User: The target is Virulence activator alpha from Micromonospora pisi, possibly one domain of it, and the binder is a nanobody.
Target sequence: MNSADPQRMAAVYRSLAEQAAATLTAFEEELDWMRAEGYDDTTHPKFGNYAVLRFGVESQRVMREWTSWLASRL
Starting nanobody sequence: QVQLVESGGGLVQAGGSLRLSCAASGSNSKAYSMGWYRQAPGKQREVVATSGTFYLIRYADSVKGRFTISRDNDKNTVDLQMNNLKPEDTADYYCRALLRLGLVFYRLYWGQGTQVTVSS

In silico complex, binder last:
Amino acid sequence: MNSADPQRMAAVYRSLAEQAAATLTAFEEELDWMRAEGYDDTTHPKFGNYAVLRFGVESQRVMREWTSWLASRL
Amino acid sequence: QVQLVESGGGLVQAGGSLRLSCAASGSNSKAYSMGWYRQAPGKQREVVATSGTFYLIRYADSVKGRFTISRDNDKNTVDLQMNNLKPEDTADYYCRALLRLGLVFYRLYWGQGTQVTVSS
């Protein structure tokens, strides 16, 4: 971890956490719509789209949590 | 810096048509999703139409059959053709874009809005 200026690095990671949080909200909104349309049924032609977006949601949760933790320790 | 610029709002009589346009300036990044939201005074912002993940198109029930969203990925633009407008369509209309900056890196942008007023 590069910490030439820890307060500057903490601000960078807080900004990344905010971006991940906003993206997560947008992805969760789209995922809810997909469930209402039945895309989460494995027989639906668009199930693959649902599965990929679900990966997007999980990735943004990890990004938000990790960057927030790091910012709090710097 | 990326900015979303809306245009096309204004005053129109019921039954009329308007076309809203939104362009994402200042970025080479592909838009992952683009769409239109609206907010009437005293109400929560609501989805109108989106060209979302994998270009899947979503419309609010109240606008189906009257509004058509179209998207130009080369220009990072999204348009909303609004036909058979009703007084209840009166609202501030906002463009939203989610840009993909990397494999797991995204950034969400909102426009400043354009007013649509539909008179009886």
């Amino acid at each position: 971890m590069n910490s030439a200026d820890p307060q500057r690095m903490a601000a960078v990671y807080r900004s990344l956490a905010e971006q991940a949080a906003a993206t997560l909200t947008a992805f969760e909104e789209e995922l809810d719509w997909m469930r209402a349309e039945g895309y989460d049924d494995t027989t639906h032609p668009k199930f693959g789209n649902y599965a990929v977006l679900r990966f997007g949601v999980e990735s943004q949760r990890v990004m938000r949590e990790w960057t927030s933790w790091l910012a709090s320790r710097l | 810096q990326v900015q979303l610029v809306e245009s096309g709002g204004g005053l129109v009589q019921a039954g009329g048509s308007l076309r809203l346009s939104c362009a994402a300036s200042g970025s080479n990044s592909k838009a992952y999703s683009m769409g239109w939201y609206r907010q009437a005074p005293g109400k929560q912002r609501e989805v109108v139409a989106t060209s979302g993940t994998f270009y899947l198109i979503r419309y609010a029930d109240s606008v189906k059959g009257r509004f058509t969203i179209s998207r130009d990925n080369d220009k990072n633009t999204v348009d909303l053709q609004m036909n058979n407008l009703k007084p209840e369509d009166t609202a501030d209309y906002y463009c939203r874009a989610l840009l993909r900056l990397g494999l797991v890196f995204y950034r969400l942008y909102w426009g400043q809005g354009t007013q649509v007023t539909v008179s009886s």
No measurement of binding enters this discussion; the structures and the outcomes are all computed. Residues are numbered sequentially along each chain, and "the parent sequence" means the best design so far. The first step pairs two substitutions, Phe54→Ser in CDR2 and Tyr106→Trp in CDR3. How does the pair fare?

Advisor: It ranks far lower than the parent sequence, which stays unchanged. In the parent, the binder's Phe54 packs against target Asn49 and Val52, while Tyr106 rests on target Thr23, Phe27 and Gln60. The variant has no reliably modelled pose, so its new contacts are unknown. Serine is probably too small and polar to replace Phe54's greasy contact, but the pair cannot show which substitution does the harm.

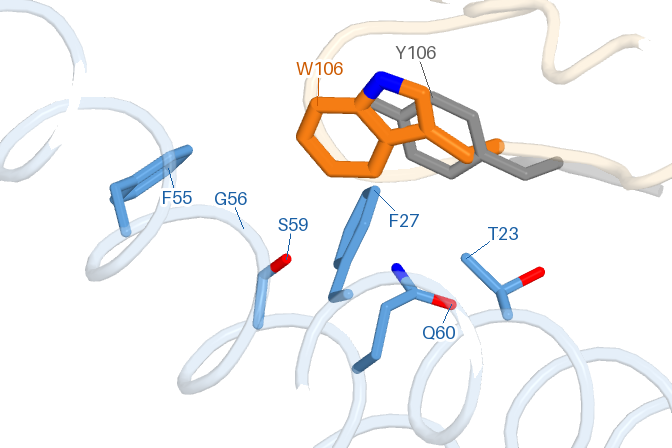
Tyr106→Trp in close-up, with the old side chain in gray, the new one in orange and target residues including Thr23, Phe27 and Gln60 in blue. The close-ups each come from a single predicted structure, whose polar contacts are dashed; only those that persist from model to model count as bonds in the text.

User: The next step joins Thr53→Arg in CDR2 to Tyr106→Pro. What happens?

Advisor: This pair is predicted to be strongly deleterious, so the parent sequence is kept. Thr53 hydrogen-bonds to target Glu30 through both its backbone and its side chain, and Tyr106 sits on Thr23, Phe27 and Gln60. No trustworthy pose comes out for the variant. Proline has no aromatic ring to offer Phe27, a likely part of the loss, though the share due to Arg53 is unknown.

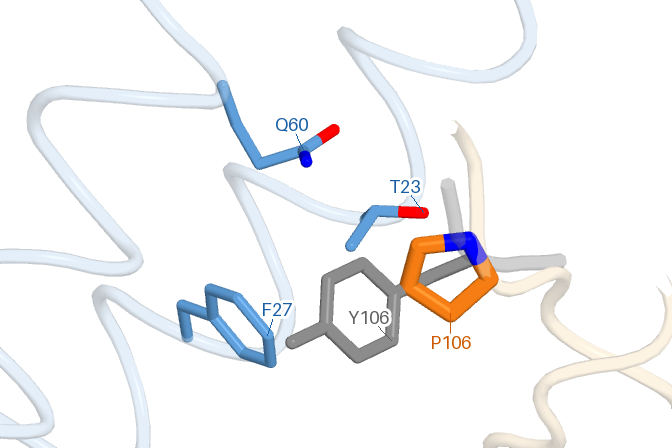
Tyr106→Pro beside target residues Thr23, Phe27 and Gln60.

User: Now two CDR3 positions change together: Leu98→Gln and Tyr106→Thr.

Advisor: The double variant scores far below the parent sequence and is dropped. Both original side chains pack on target Thr23 and Phe27, and Tyr106 also reaches Gln60. The model cannot place the variant with confidence. Both replacements are more polar or smaller than what they replace, which plausibly weakens the grip on Phe27, but their effects cannot be separated.

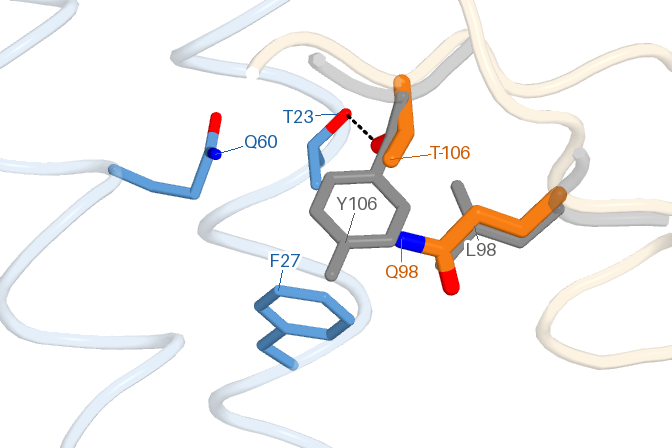
Leu98→Gln and Tyr106→Thr, drawn with target residues Thr23, Phe27 and Gln60.

User: What about Leu56→Asp in CDR2 with Arg107→Asn in CDR3?

Advisor: Predicted to be neutral: the pair ranks level with the parent sequence, which is not replaced. Leu56 packs on target Trp33, Tyr39, Lys46 and Asn49. Asp56 keeps Trp33 and Tyr39, adds a hydrogen bond to Tyr39 and forms a salt bridge with Lys46. At 107, asparagine still packs on target Gln19, as arginine does. Elsewhere, Phe54 gains Met34 and Phe105 gains Leu16. Perhaps the new charge pairing offsets the lost greasy contact.

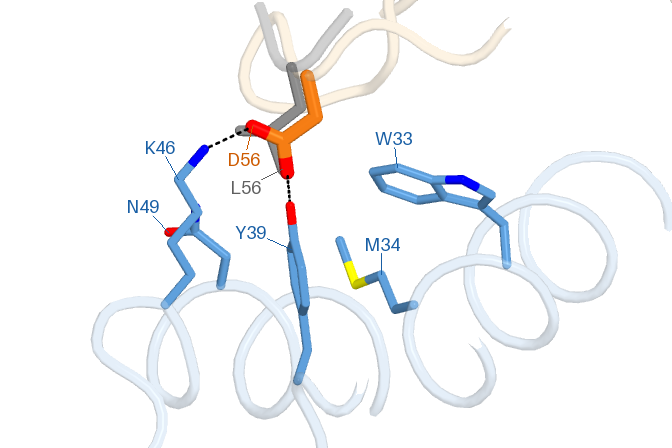
Leu56→Asp near target residues Trp33, Tyr39, Lys46 and Asn49.

User: Next is a single substitution in CDR3, Leu108→Pro.

Advisor: It ranks lower than the parent sequence, though the drop is not among the severe ones, and it is not carried forward. Leu108 packs on target Ala22, a small nonpolar residue. With proline, the modelled pose is no longer dependable. A likely reason is that proline's rigid ring restricts the loop.

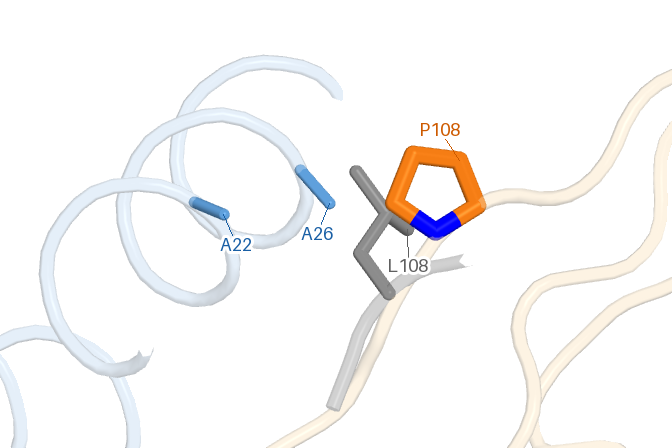
Leu108→Pro with target residues Ala22 and Ala26.

User: Then Arg96→Met and Tyr106→Ile, both in CDR3.

Advisor: Together they fall far below the parent sequence, which remains in place. Arg96 makes a salt bridge with target Glu29, and Tyr106 packs on Thr23, Phe27 and Gln60. The variant's pose is too uncertain to read. Methionine is uncharged and cannot pair with Glu29, which may explain part of the fall; isoleucine's part is not isolated.

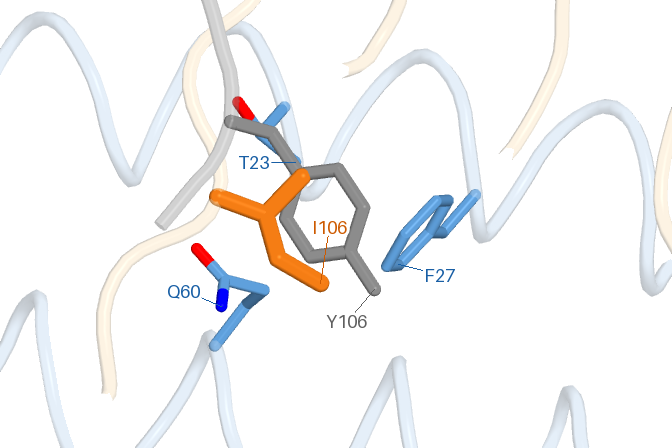
Tyr106→Ile against target residues Thr23, Phe27 and Gln60.

User: Does Leu101→Val, also in CDR3, matter?

Advisor: Yes, it scores below the parent sequence and is set aside. Yet Leu101 has no steady contact with the target, while Val101 grazes Gln19 and Phe105 gains Leu16. The contacts do not explain the lower rank.

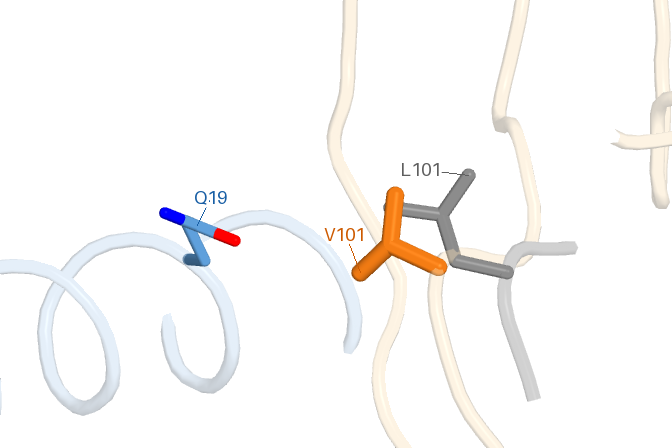
Leu101→Val near target residue Gln19.

User: Back to CDR2, with Thr53→Pro as the only change.

Advisor: This one ranks higher and becomes the new parent sequence. That is surprising from the contacts: Thr53's hydrogen bonds to target Glu30 disappear, and Pro53 makes only slight contact with Asn49. Phe54 also lets go of Asn49, while Phe105 picks up Leu16. One possible reason is that proline stiffens the loop, but the contacts alone do not account for the gain.

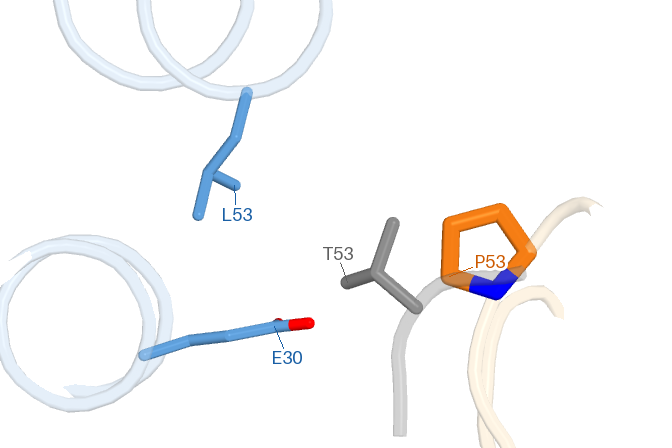
Thr53→Pro with target residues Glu30 and Leu53.

User: With Pro53 in place, Leu98→Phe is tried alone.

Advisor: It is predicted to be strongly deleterious, and the parent sequence keeps its leucine. Leu98 packs on target Thr23 and Phe27; with phenylalanine, no pose is reliable. Phenylalanine is nonpolar too, so greasiness is not the issue. Its larger ring may simply be too big for this spot.

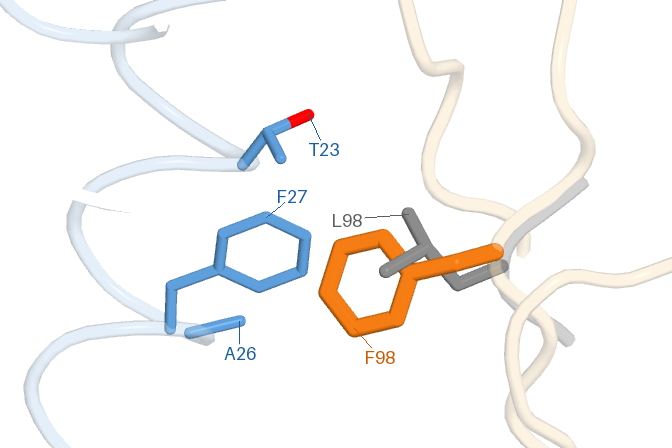
Leu98→Phe beside target residues Thr23, Ala26 and Phe27.

User: And Arg107→Lys in CDR3?

Advisor: No real change: it ranks about even with the parent sequence, which stands. Arg107 only brushes target Gln19 here, and Lys107 packs on it somewhat more fully. Both side chains are long and positively charged, so a similar result is unsurprising.

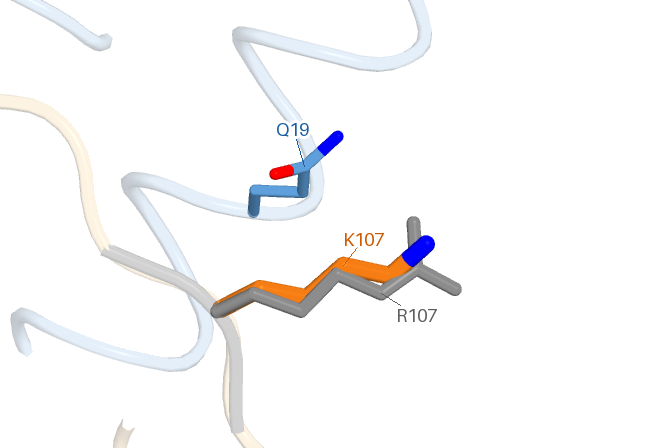
Arg107→Lys next to target residue Gln19.

User: The next step combines Leu98→Trp with Phe105→Glu, again in CDR3.

Advisor: The pair ranks far lower, leaving the parent sequence as it was. Leu98 contacts target Thr23 and Phe27, and Phe105 packs on Leu16 and Met63. The variant yields no pose worth interpreting. A charged glutamate is a poor match for nonpolar Leu16 and Met63, and tryptophan is much bulkier than leucine; either could be responsible.

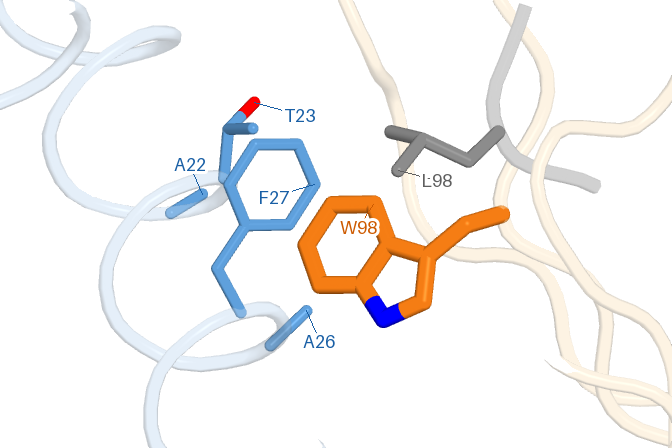
Leu98→Trp with target residues Ala22, Thr23, Ala26 and Phe27.

User: What of Leu56→Phe in CDR2 with Tyr106→Leu in CDR3?

Advisor: It scores far below the parent sequence and goes no further. Leu56 packs on target Trp33, Tyr39, Lys46 and Asn49, and Tyr106 on Thr23, Phe27 and Gln60. The model is unsure where the variant sits. Leucine at 106 is greasy but lacks tyrosine's ring and hydroxyl, a plausible cost; whether Phe56 also hurts is unresolved.

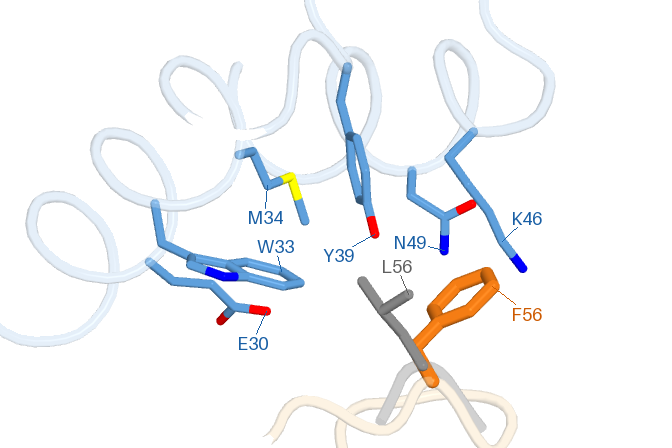
Leu56→Phe, laid onto the earlier design's pose, near target residues including Trp33, Tyr39, Lys46 and Asn49.

User: Arg96→Val now comes up by itself.

Advisor: Even alone, it ranks far lower, so arginine stays in the parent sequence. In the current model Arg96 only skims target Ala26, although in the starting design it pairs with Glu29. Valine leaves no confident pose. Losing a positive charge near the target's acidic Glu29 and Glu30 is the likeliest explanation.

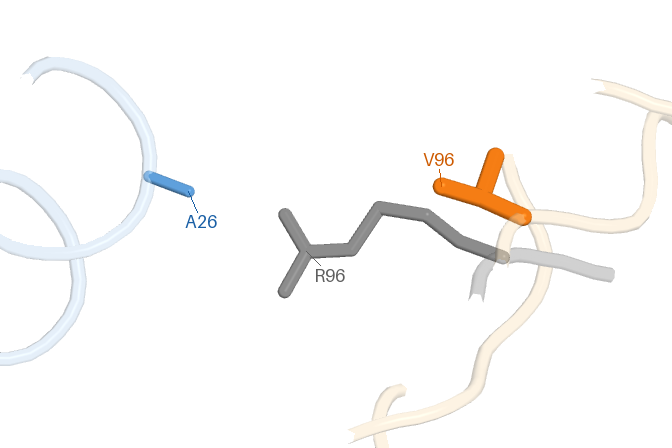
Arg96→Val with target residue Ala26.

User: Gly52→Leu, in CDR2, is next.

Advisor: It is predicted to be beneficial and is carried forward as the new parent sequence. Gly52 has no steady contact with the target, whereas Leu52 packs on Glu30 and Trp33. Glycine has no side chain to offer, so the gain probably comes from added nonpolar surface beside Trp33.

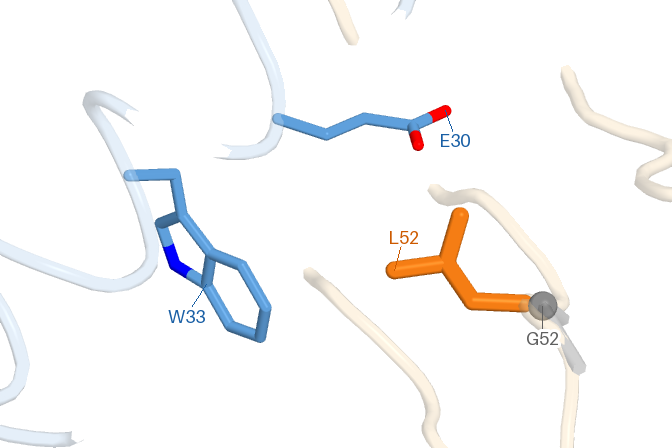
Gly52→Leu beside target residues Glu30 and Trp33.

User: In this new background, Leu98→Trp is tested without a partner.

Advisor: The substitution again lands far below the parent sequence and is rejected. Leu98 still packs on target Thr23 and Phe27, and no credible pose emerges for Trp98. As with phenylalanine, excess size is a reasonable suspicion. Tryptophan is therefore harmful here by itself, which leaves the effect of the earlier Phe105→Glu unknown.

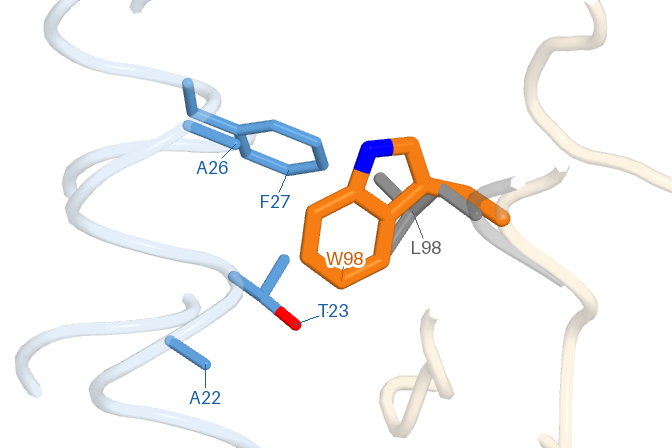
Leu98→Trp, tested singly, near target residues Ala22, Thr23, Ala26 and Phe27.

User: Arg107→Gln removes the charge at that position. Does it matter?

Advisor: Apparently not; it is predicted to be neutral, and the parent sequence is retained. Arginine and glutamine both pack on target Gln19. Since uncharged glutamine does as well as arginine or lysine, a positive charge seems unnecessary here.

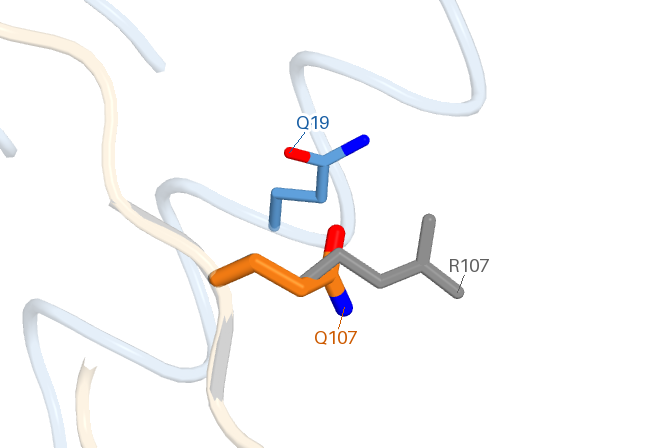
Arg107→Gln with target residue Gln19.

User: The next step pairs Ile57→Leu in CDR2 with Leu98→Ile in CDR3.

Advisor: The pair ranks higher, and both substitutions enter the parent sequence. Residue 57 touches target Trp33 only lightly before and after. Leu98 packs on Thr23 and Phe27, while Ile98 makes light contact with Ala26 and Phe27. Val104 gains Ser59, and Phe105 loses Leu16. Both swaps keep a nonpolar side chain of the same size, which may be why they are tolerated, but the contacts do not clearly explain the gain or say which one earns it.

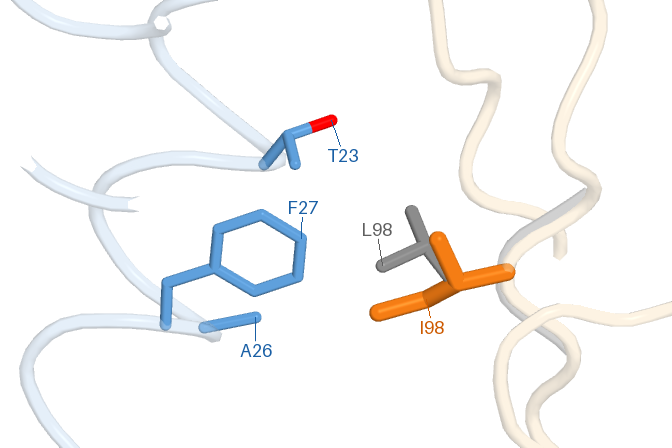
Leu98→Ile with target residues Thr23, Ala26 and Phe27.

User: Now Phe105→Trp and Tyr106→Ile, neighbors in CDR3.

Advisor: They rank far lower together, and the parent sequence is unchanged. Trp105 actually gains contacts, packing on target Leu16, Met63 and Thr67 where Phe105 has only Met63. Ile106, however, merely grazes Thr23, Phe27 and Gln60, which Tyr106 packs on firmly. Val104 also loses Ser59 and its backbone hydrogen bond to Gln60. The smaller, non-aromatic isoleucine probably contributes, though the pair does not prove it.

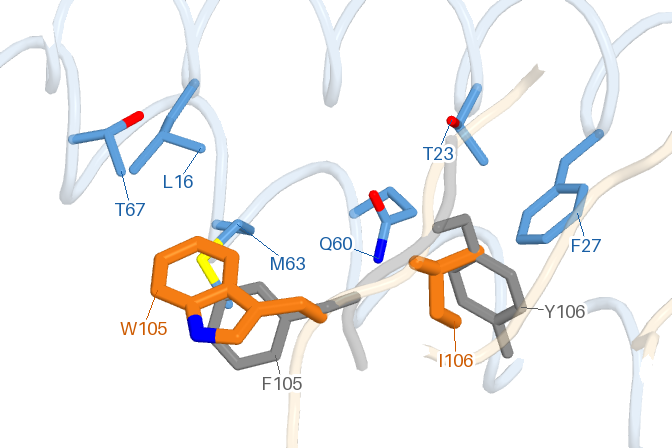
Phe105→Trp and Tyr106→Ile among target residues Leu16, Thr23, Phe27, Gln60, Met63 and Thr67.

User: And Arg58→Glu in CDR2?

Advisor: It is predicted to be strongly deleterious, so the arginine remains. Arg58 forms a salt bridge with target Glu29 and packs on Trp33. The glutamate variant has no dependable pose. Reversing the charge would set acid near acid, so repulsion is the natural inference.

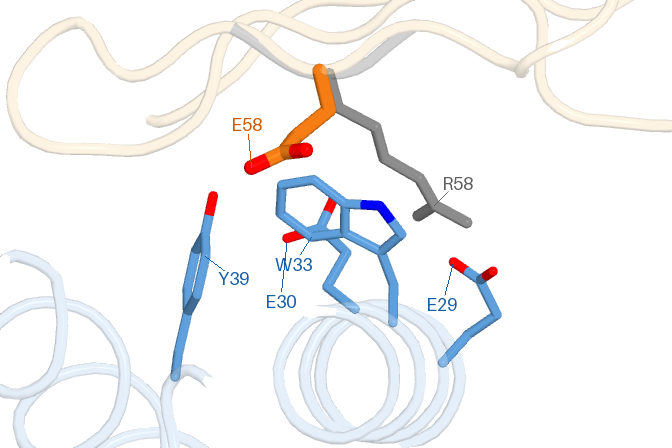
Arg58→Glu, laid onto the earlier design's pose, with target residues Glu29, Glu30, Trp33 and Tyr39.

User: Which design stands at the end?

Advisor: The best is the parent sequence carrying Gly52→Leu, Thr53→Pro, Ile57→Leu and Leu98→Ile, which ranks far above the starting design.
Final nanobody sequence: QVQLVESGGGLVQAGGSLRLSCAASGSNSKAYSMGWYRQAPGKQREVVATSLPFYLLRYADSVKGRFTISRDNDKNTVDLQMNNLKPEDTADYYCRAILRLGLVFYRLYWGQGTQVTVSS

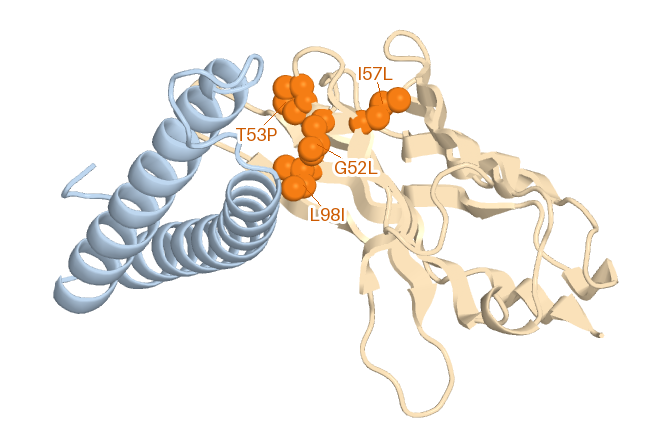
The whole final complex, with the target in pale blue, the binder in pale orange and the side chains that differ from the start as orange spheres.

User: So what does this target want from a binder?

Advisor: The predictions favor positive charge facing the target's acidic Glu29 and Glu30. In the final model, binder Arg58 pairs with Glu29 and Arg96 with Glu30. Acid at 58 or valine at 96 is expected to cost a great deal.

They also favor a nonpolar, partly aromatic CDR3 surface. Tyr106 packs on Thr23, Phe27 and Gln60, and every step that replaces it ranks far lower, though always with a partner substitution, so keeping it is prudent rather than proven. Position 98 suits a mid-sized aliphatic side chain: phenylalanine and tryptophan each fail alone, while isoleucine appears in a favorable pair. Phe105 on Met63 and Val104 beside Ser59, Met63 and Gln60 complete this patch, but neither is tested in isolation. Proline at 108 is best avoided.

In CDR2, leucine at 52 and proline at 53 are each favored alone, although neither is among the main contacts of the final model, so their benefit may be indirect. Leu56 covers Trp33, Tyr39 and Asn49; aspartate there looks tolerable, at least alongside asparagine at 107. Position 107, against Gln19, is permissive: lysine and glutamine each do about as well as arginine.

The broader lesson is that contact lists are only a partial guide. Losing hydrogen bonds to Glu30 accompanies a predicted gain at 53, while added contacts around Trp105 do not rescue its pair.